User: The surface this minibinder covers is a patch of loops on a leucine-rich repeat protein from Photobacterium, rich in tyrosine and asparagine.

Target sequence: MPIISFPQCVHSIAKWAMAAALSLPMFVQANSFVDDVKLLNYKDTYGNVKIPSQITMDLPDPLIVKGHLNLEKSQIRRLPSIIKVGGNLNLAYSQVMQLPRNLTVKGYINLAHSQVKFLNGGMRVMGDLSLMGTRIKQLPPFLYVGGNLYLNNTLITELPQYLTVQGDIYLGGIKIKKVGENVNVGGVIYQ

Starting binder, 64 residues: MSADDRFFDALFPIRALLRENTASSRAALRSFRFRGLSDDDVPYFRVDGDSVTVRRRGTEYVLR

Predicted complex (target, then binder):
Amino acid sequence: MPIISFPQCVHSIAKWAMAAALSLPMFVQANSFVDDVKLLNYKDTYGNVKIPSQITMDLPDPLIVKGHLNLEKSQIRRLPSIIKVGGNLNLAYSQVMQLPRNLTVKGYINLAHSQVKFLNGGMRVMGDLSLMGTRIKQLPPFLYVGGNLYLNNTLITELPQYLTVQGDIYLGGIKIKKVGENVNVGGVIYQ
Amino acid sequence: MSADDRFFDALFPIRALLRENTASSRAALRSFRFRGLSDDDVPYFRVDGDSVTVRRRGTEYVLR
């Protein structure tokens, strides 16, 4: 008799599991859906996204762009915590101060004249990386750049340990005082 | 913004046009003009197939 009367425990567990499963997916989808719908105004048929510089909006989190993401001259300051870009990421002349730690970009990253002052450790850029005209003072160790690295008009004085640049480095007259351990540059370092 | 800054700022979009390699990007590359430089400081600029040669003040930059 007592063991058979525990169907209530099994019933209660099933109800709780069903309610939890229905609540979480719907709530998350509703928030992402609103931001995703707003983003459609700026998406082309190839999956590229270009947001005009005068527009301020909340970006979806995660932000998934199949093509290029163009935020050139953007007033948007807060980036999502997860960004995946199938093409190029253009943040030139933007108000962005920091990239998210969970960032994937298949092409170039242009941060020229942005408000960035540092890059996250171990950052990997598959294409070119431009930091020209930023107030960045240090590159992180283990930075990987699959293309060219543009450092002109920055405050950098050292190349970090385990820096890998497959292409050229453009210094534009900045003076490098220290080169870290195991720096690998595949192309030319232009002074 | 100095002349050096204007010059080096242009190298990134030049290479981006070269790497895009479409009819439109190639047309834009062939018509490219450096802005904000005095007439005697305008770089030598030549598109040679899959590369661009830029020469300024005795330094040659080859973009591929």

How do the two meet?

Reply: The binder's first helix lies across the loops, presenting D5, F8, D9, L11, F12, R15 and A16, while its third strand adds Y61. Every structure and effect on binding here is a computed estimate, presumably reasonable, rather than a measurement. Each step is compared with the baseline, meaning the best design so far.

User: The first step makes two mutations in the first helix, F12→M and R15→K. F12 rests against the target's Y108, N110, D128, S130 and Y150, while R15 touches target N148 and forms a salt bridge with D128. Is this variant a stronger binder?

Reply: No, it's predicted to be weaker, and its placement is uncertain. Methionine may cover the patch less well than a flat ring, and lysine may pair less well with aspartate, but the two effects can't be separated.

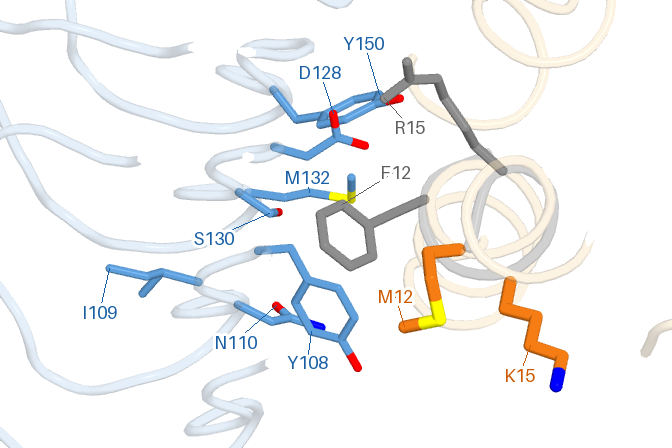
F12→M and R15→K, with old side chains gray, new ones orange, and target residues including Y108, D128 and Y150 blue. Only one of the repeated predictions is pictured each time, with dashes for its possible hydrogen bonds; some don't hold up in repeat predictions, and the text doesn't count them.

User: Next come M1→I and L11→Y. M1, at the binder's tip, grazes target Y93 and H113, and L11 in the first helix leans on target Y170. If built, would this variant beat the baseline?

Reply: Probably not; it's expected to fall short. No reliable bound arrangement emerges. Tyrosine may be too bulky for leucine's place, though M1→I could also contribute.

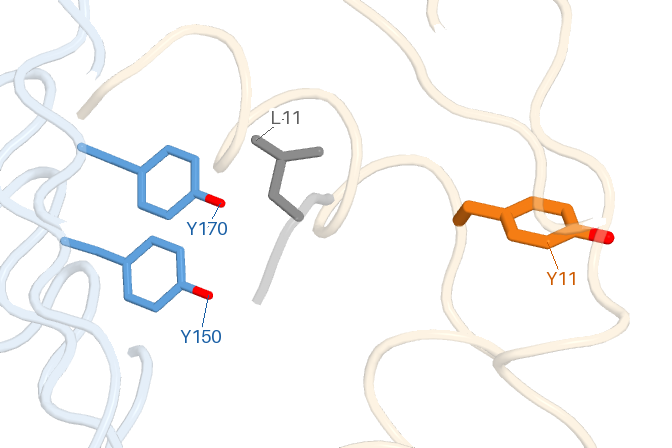
L11→Y overlaid on the earlier pose, beside target Y150 and Y170.

User: F12→V with R15→Q replaces that same broadly packed ring and the salt bridge to target D128. Should this pair be avoided?

Reply: Yes, predicted binding drops, with no dependable pose. Valine is much smaller than phenylalanine and glutamine is uncharged, so lost packing and lost charge pairing are both plausible. The starting design remains the baseline.

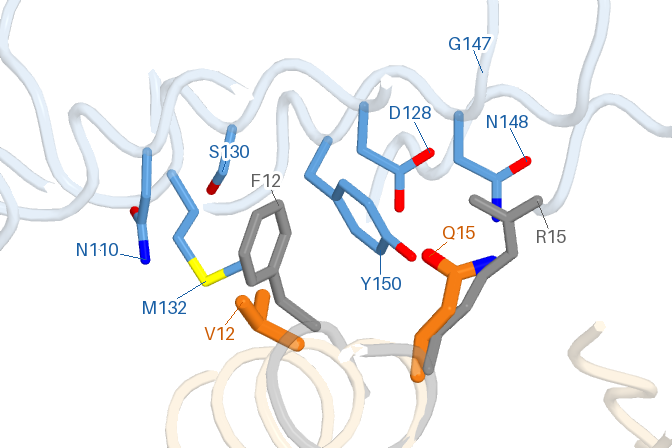
F12→V and R15→Q overlaid on the earlier pose, near target D128, N148 and Y150.

User: D9, in the first helix, hydrogen-bonds to target H113 and touches M132. Is the D9→E variant a stronger binder?

Reply: Yes, it's modelled as stronger and becomes the baseline. E9 still touches target M132, but now lies against Y93 and hydrogen-bonds to it instead of H113. The extra methylene probably lets the same negative charge reach the tyrosine hydroxyl.

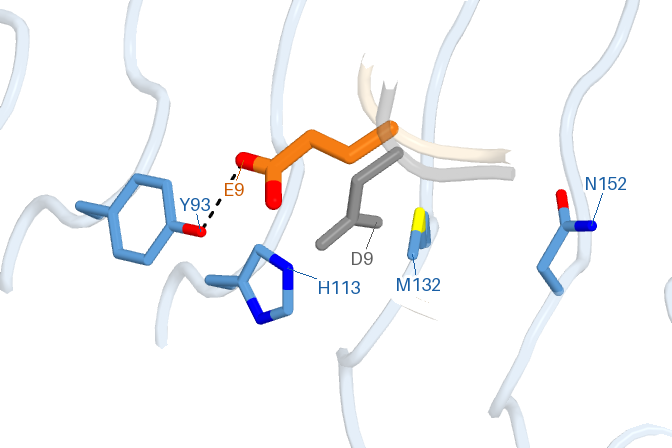
D9→E among target Y93, H113, M132 and N152.

User: Now take A16→Q and S51→T. A16 in the first helix touches target Y108, while S51 in the second strand has no lasting contact. Would this variant outdo the baseline?

Reply: Most likely, yes. Predicted binding improves, and both mutations carry forward. Q16 keeps the contact with target Y108 and adds a hydrogen bond to D128, the partner of binder R15. An amide donating to that carboxylate is the likelier explanation, although it isn't isolated from S51→T.

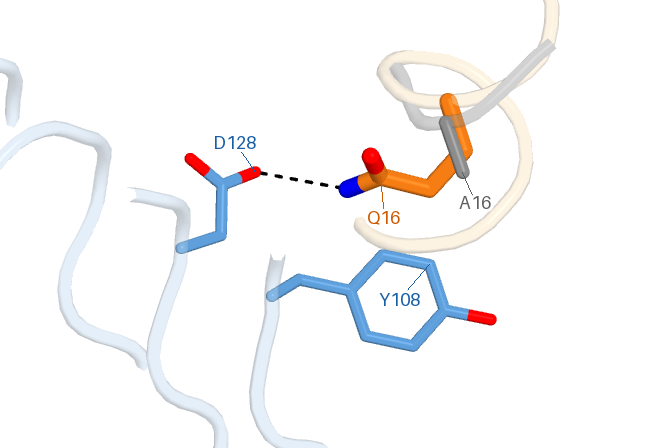
A16→Q beside target Y108 and D128.

User: Binder L11 and the third strand's Y61 both meet target Y170, and Y61 also meets Y190. Should L11→K with Y61→E be avoided?

Reply: Yes, computed binding drops sharply, and the binder has no clear placement. Both mutations put charges where a nonpolar or aromatic side chain lies against tyrosine rings, which probably spoils the packing.

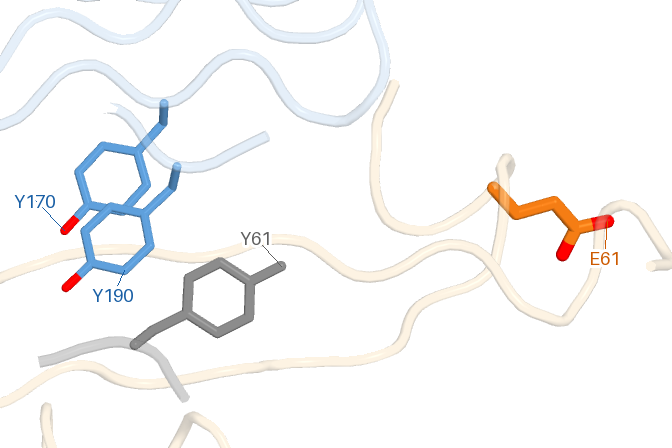
Y61→E overlaid on the earlier pose, with target Y170 and Y190.

User: What about D5→K and V62→M? D5 in the first helix starts out hydrogen-bonded to target N153 but only brushes it in this baseline. V62 in the third strand makes a backbone hydrogen bond to target Y190. Is this binder stronger?

Reply: No, it's predicted to be far weaker, with no trustworthy pose. Methionine retains the backbone groups, so that bond needn't be lost directly. The longer side chain might shift the strand, or the charge reversal at position 5 might be responsible.

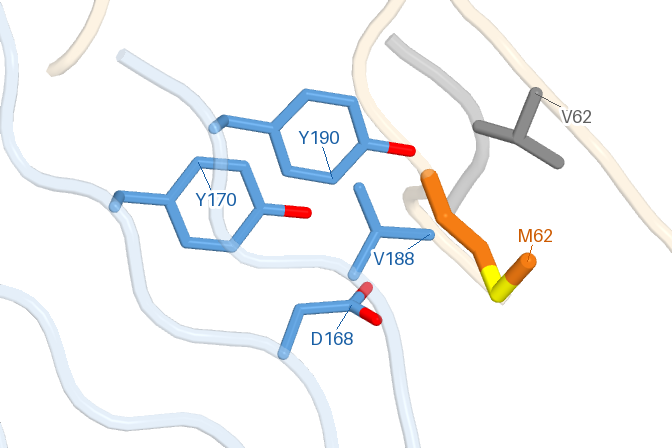
V62→M overlaid on the earlier pose, near target D168, Y170, V188 and Y190.

User: The next step pairs E9→L with T59→I. E9 bonds to target Y93 and touches M132, and T59 in the third strand rests on target Y190. Would that beat the baseline?

Reply: Probably not; it's expected to fall far short, and its position is unresolved. Leucine's side chain can't hydrogen-bond to Y93, which fits the gain from glutamate here, but T59→I may share the blame.

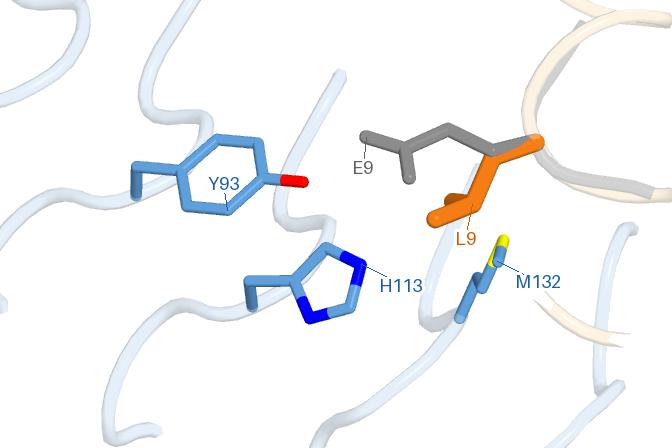
E9→L overlaid on the earlier pose, with target Y93, H113 and M132.

User: F8 in the first helix lies against target N152 and G172. Should F8→Y be avoided?

Reply: Yes, modelled binding falls steeply. Y8 touches the same residues, so the contacts alone don't explain it. The added hydroxyl may be crowded, or buried without a partner, where the ring sits close to the glycine.

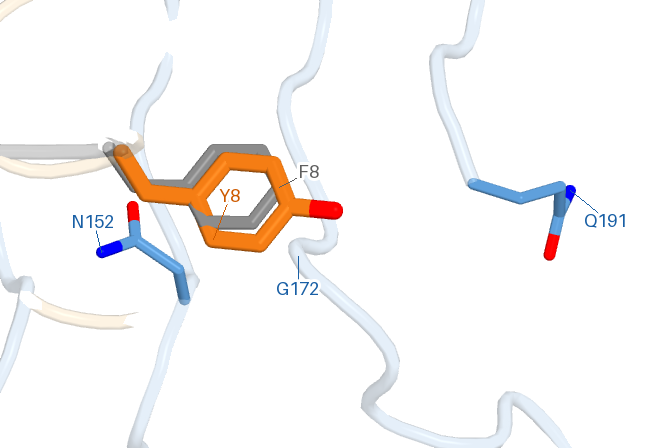
F8→Y beside target N152, G172 and Q191.

User: F8→I replaces that same ring, together with R57→N in a binder loop with no steady hold on the target. Is this variant stronger?

Reply: No, it's predicted to be much weaker, and can't be placed reliably. Branched isoleucine may fit poorly where a flat ring covers target G172, though R57→N could also cost something.

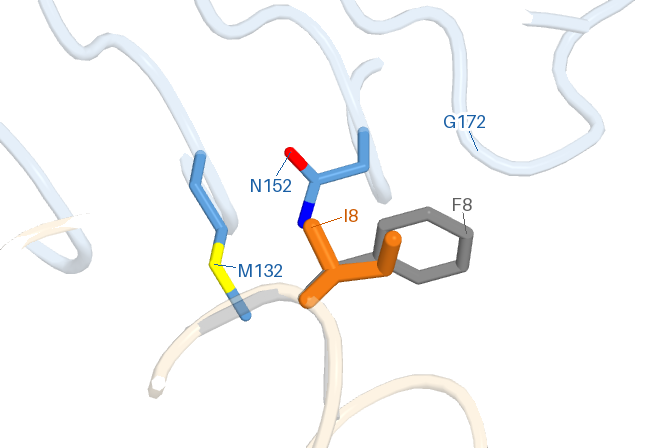
F8→I overlaid on the earlier pose, near target M132, N152 and G172.

User: Binder Q16 touches target Y108 and hydrogen-bonds to D128. If Q16→L were built, would it bind better than the baseline?

Reply: Probably not; the prediction puts it far behind, without a settled pose. Leucine is similar in size but can't donate a side-chain hydrogen bond, and it would put a nonpolar group beside D128. This suggests that the amide matters more than bulk.

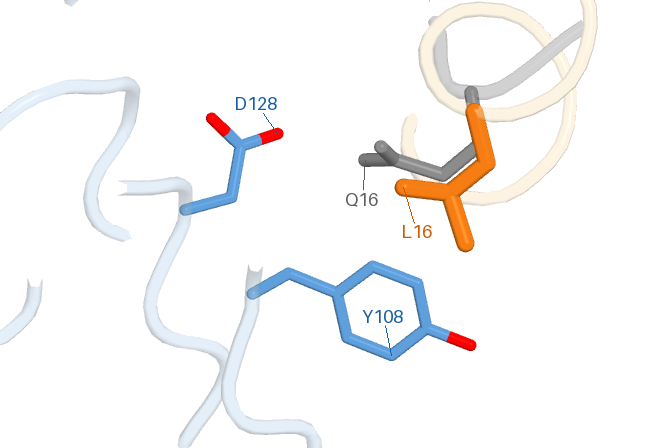
Q16→L with target Y108 and D128.

User: Consider D39→G and L63→M. D39 is in a binder loop without sustained target contact, and L63 in the third strand just grazes target Y170. Should these be avoided?

Reply: No, they boost predicted binding, and both join the baseline. M63 lightly touches target Y150 as well as Y170, while G39 makes no steady contact. Flexible methionine may settle better beside the rings, or glycine may ease the loop; neither can be credited alone.

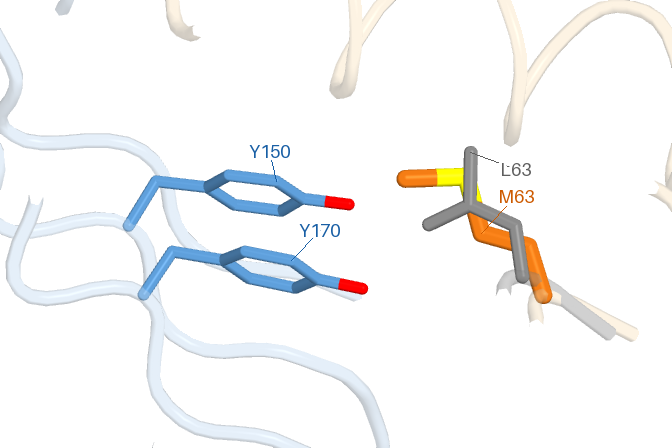
L63→M beside target Y150 and Y170.

User: F8→Y comes up again, at the ring covering target N152 and G172, now with S38→D in a binder loop outside the interface. Is this one stronger?

Reply: No, it's computed to be far weaker, with no convincing placement. F8→Y alone already brings a large predicted loss, so it is the likely cause, and the effect of S38→D is unclear.

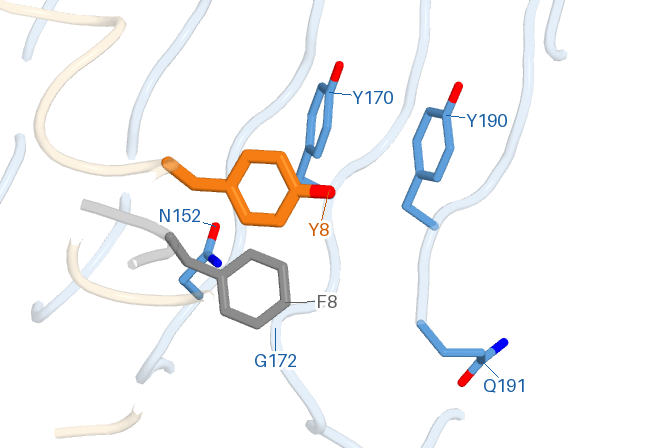
F8→Y among target N152, Y170, G172, Y190 and Q191.

User: A28→V in the binder's second helix comes with R57→N in the loop. Neither old residue holds a target contact. Would this variant beat the baseline?

Reply: Probably not; it's expected to bind less well. Neither new residue engages the target, and although binder E9 gains a contact with target H113, that doesn't explain a loss. An effect on the binder's own fold is possible.

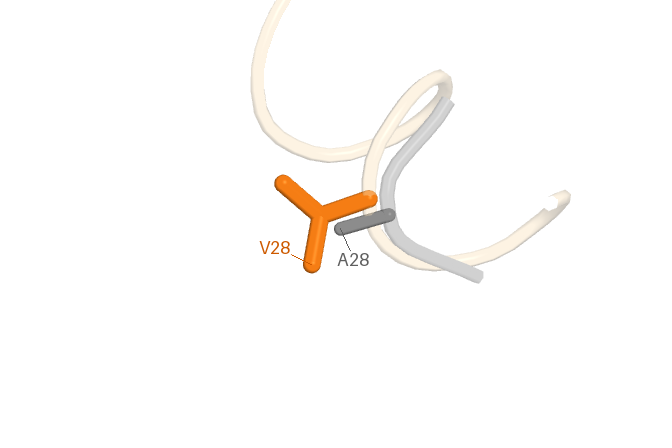
A28→V, with no target residue near enough to draw.

User: R26, also in the second helix, has no consistent target contact. Should R26→E be avoided?

Reply: Yes, predicted binding drops a long way. E26 has no steady contact either, so the interface offers no direct explanation. Reversing the charge might disturb the fold or the longer-range attraction to the target.

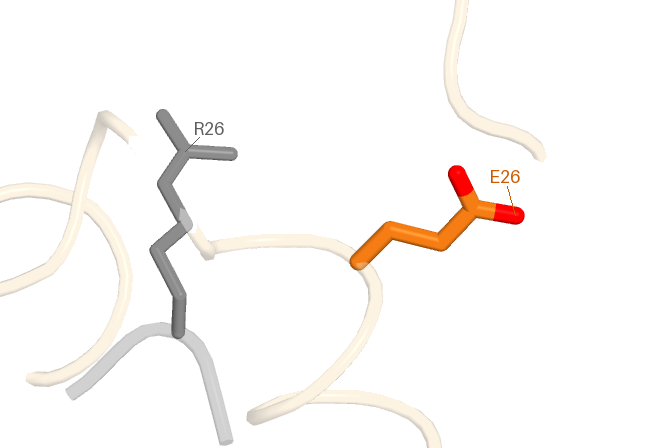
R26→E, with the old binder overlaid on the new pose and no target residue near enough to draw.

User: And R26→E combined with M63→L, which restores leucine where methionine brushes target Y150 and Y170? Is that a stronger binder?

Reply: No, it's modelled as much weaker, and its pose is uncertain. R26→E could account for that by itself, so this says little about position 63.

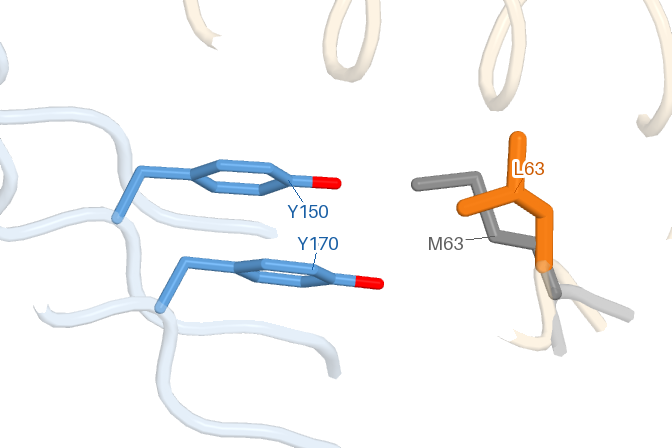
M63→L beside target Y150 and Y170.

User: Which design comes out best overall?

Reply: The one carrying D9→E, A16→Q, D39→G, S51→T and L63→M. It is predicted to bind far better than the start, with a confidently modelled interface.

Final binder: MSADDRFFEALFPIRQLLRENTASSRAALRSFRFRGLSGDDVPYFRVDGDTVTVRRRGTEYVMR

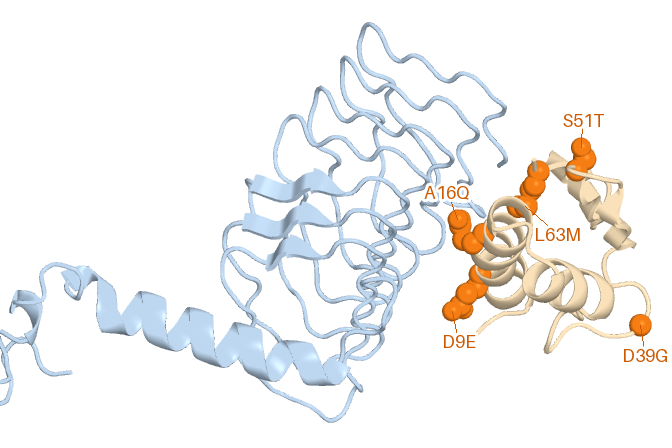
The whole final complex, with the target pale blue, the binder pale orange, and side chains that differ from the start as orange spheres.

User: So what does this target want from a binder?

Reply: The predictions favor a first helix that combines nonpolar packing with polar side chains long enough to reach their partners. Phenylalanine at binder position 8 covers target N152 and G172, leucine at 11 meets Y170, and phenylalanine at 12 spans the patch between Y108 and Y150. Glutamate at 9 hydrogen-bonds to target Y93, while arginine at 15 and glutamine at 16 both engage target D128. The evidence is cleanest for positions 8, 9 and 16, which are each mutated alone.

In the third strand, the favored design sets aromatic Y61 against target Y170 and Y190, bonds the backbone of V62 to Y190, and has methionine at 63 making light contact.

The predictions argue against tyrosine at 8, leucine at 16 and glutamate at 26, even though that last position lies outside the interface. Less directly, the paired mutations discourage losing the ring at 8 or 12, replacing R15, making position 9 nonpolar, and putting charges at 11 and 61, against the target's tyrosines.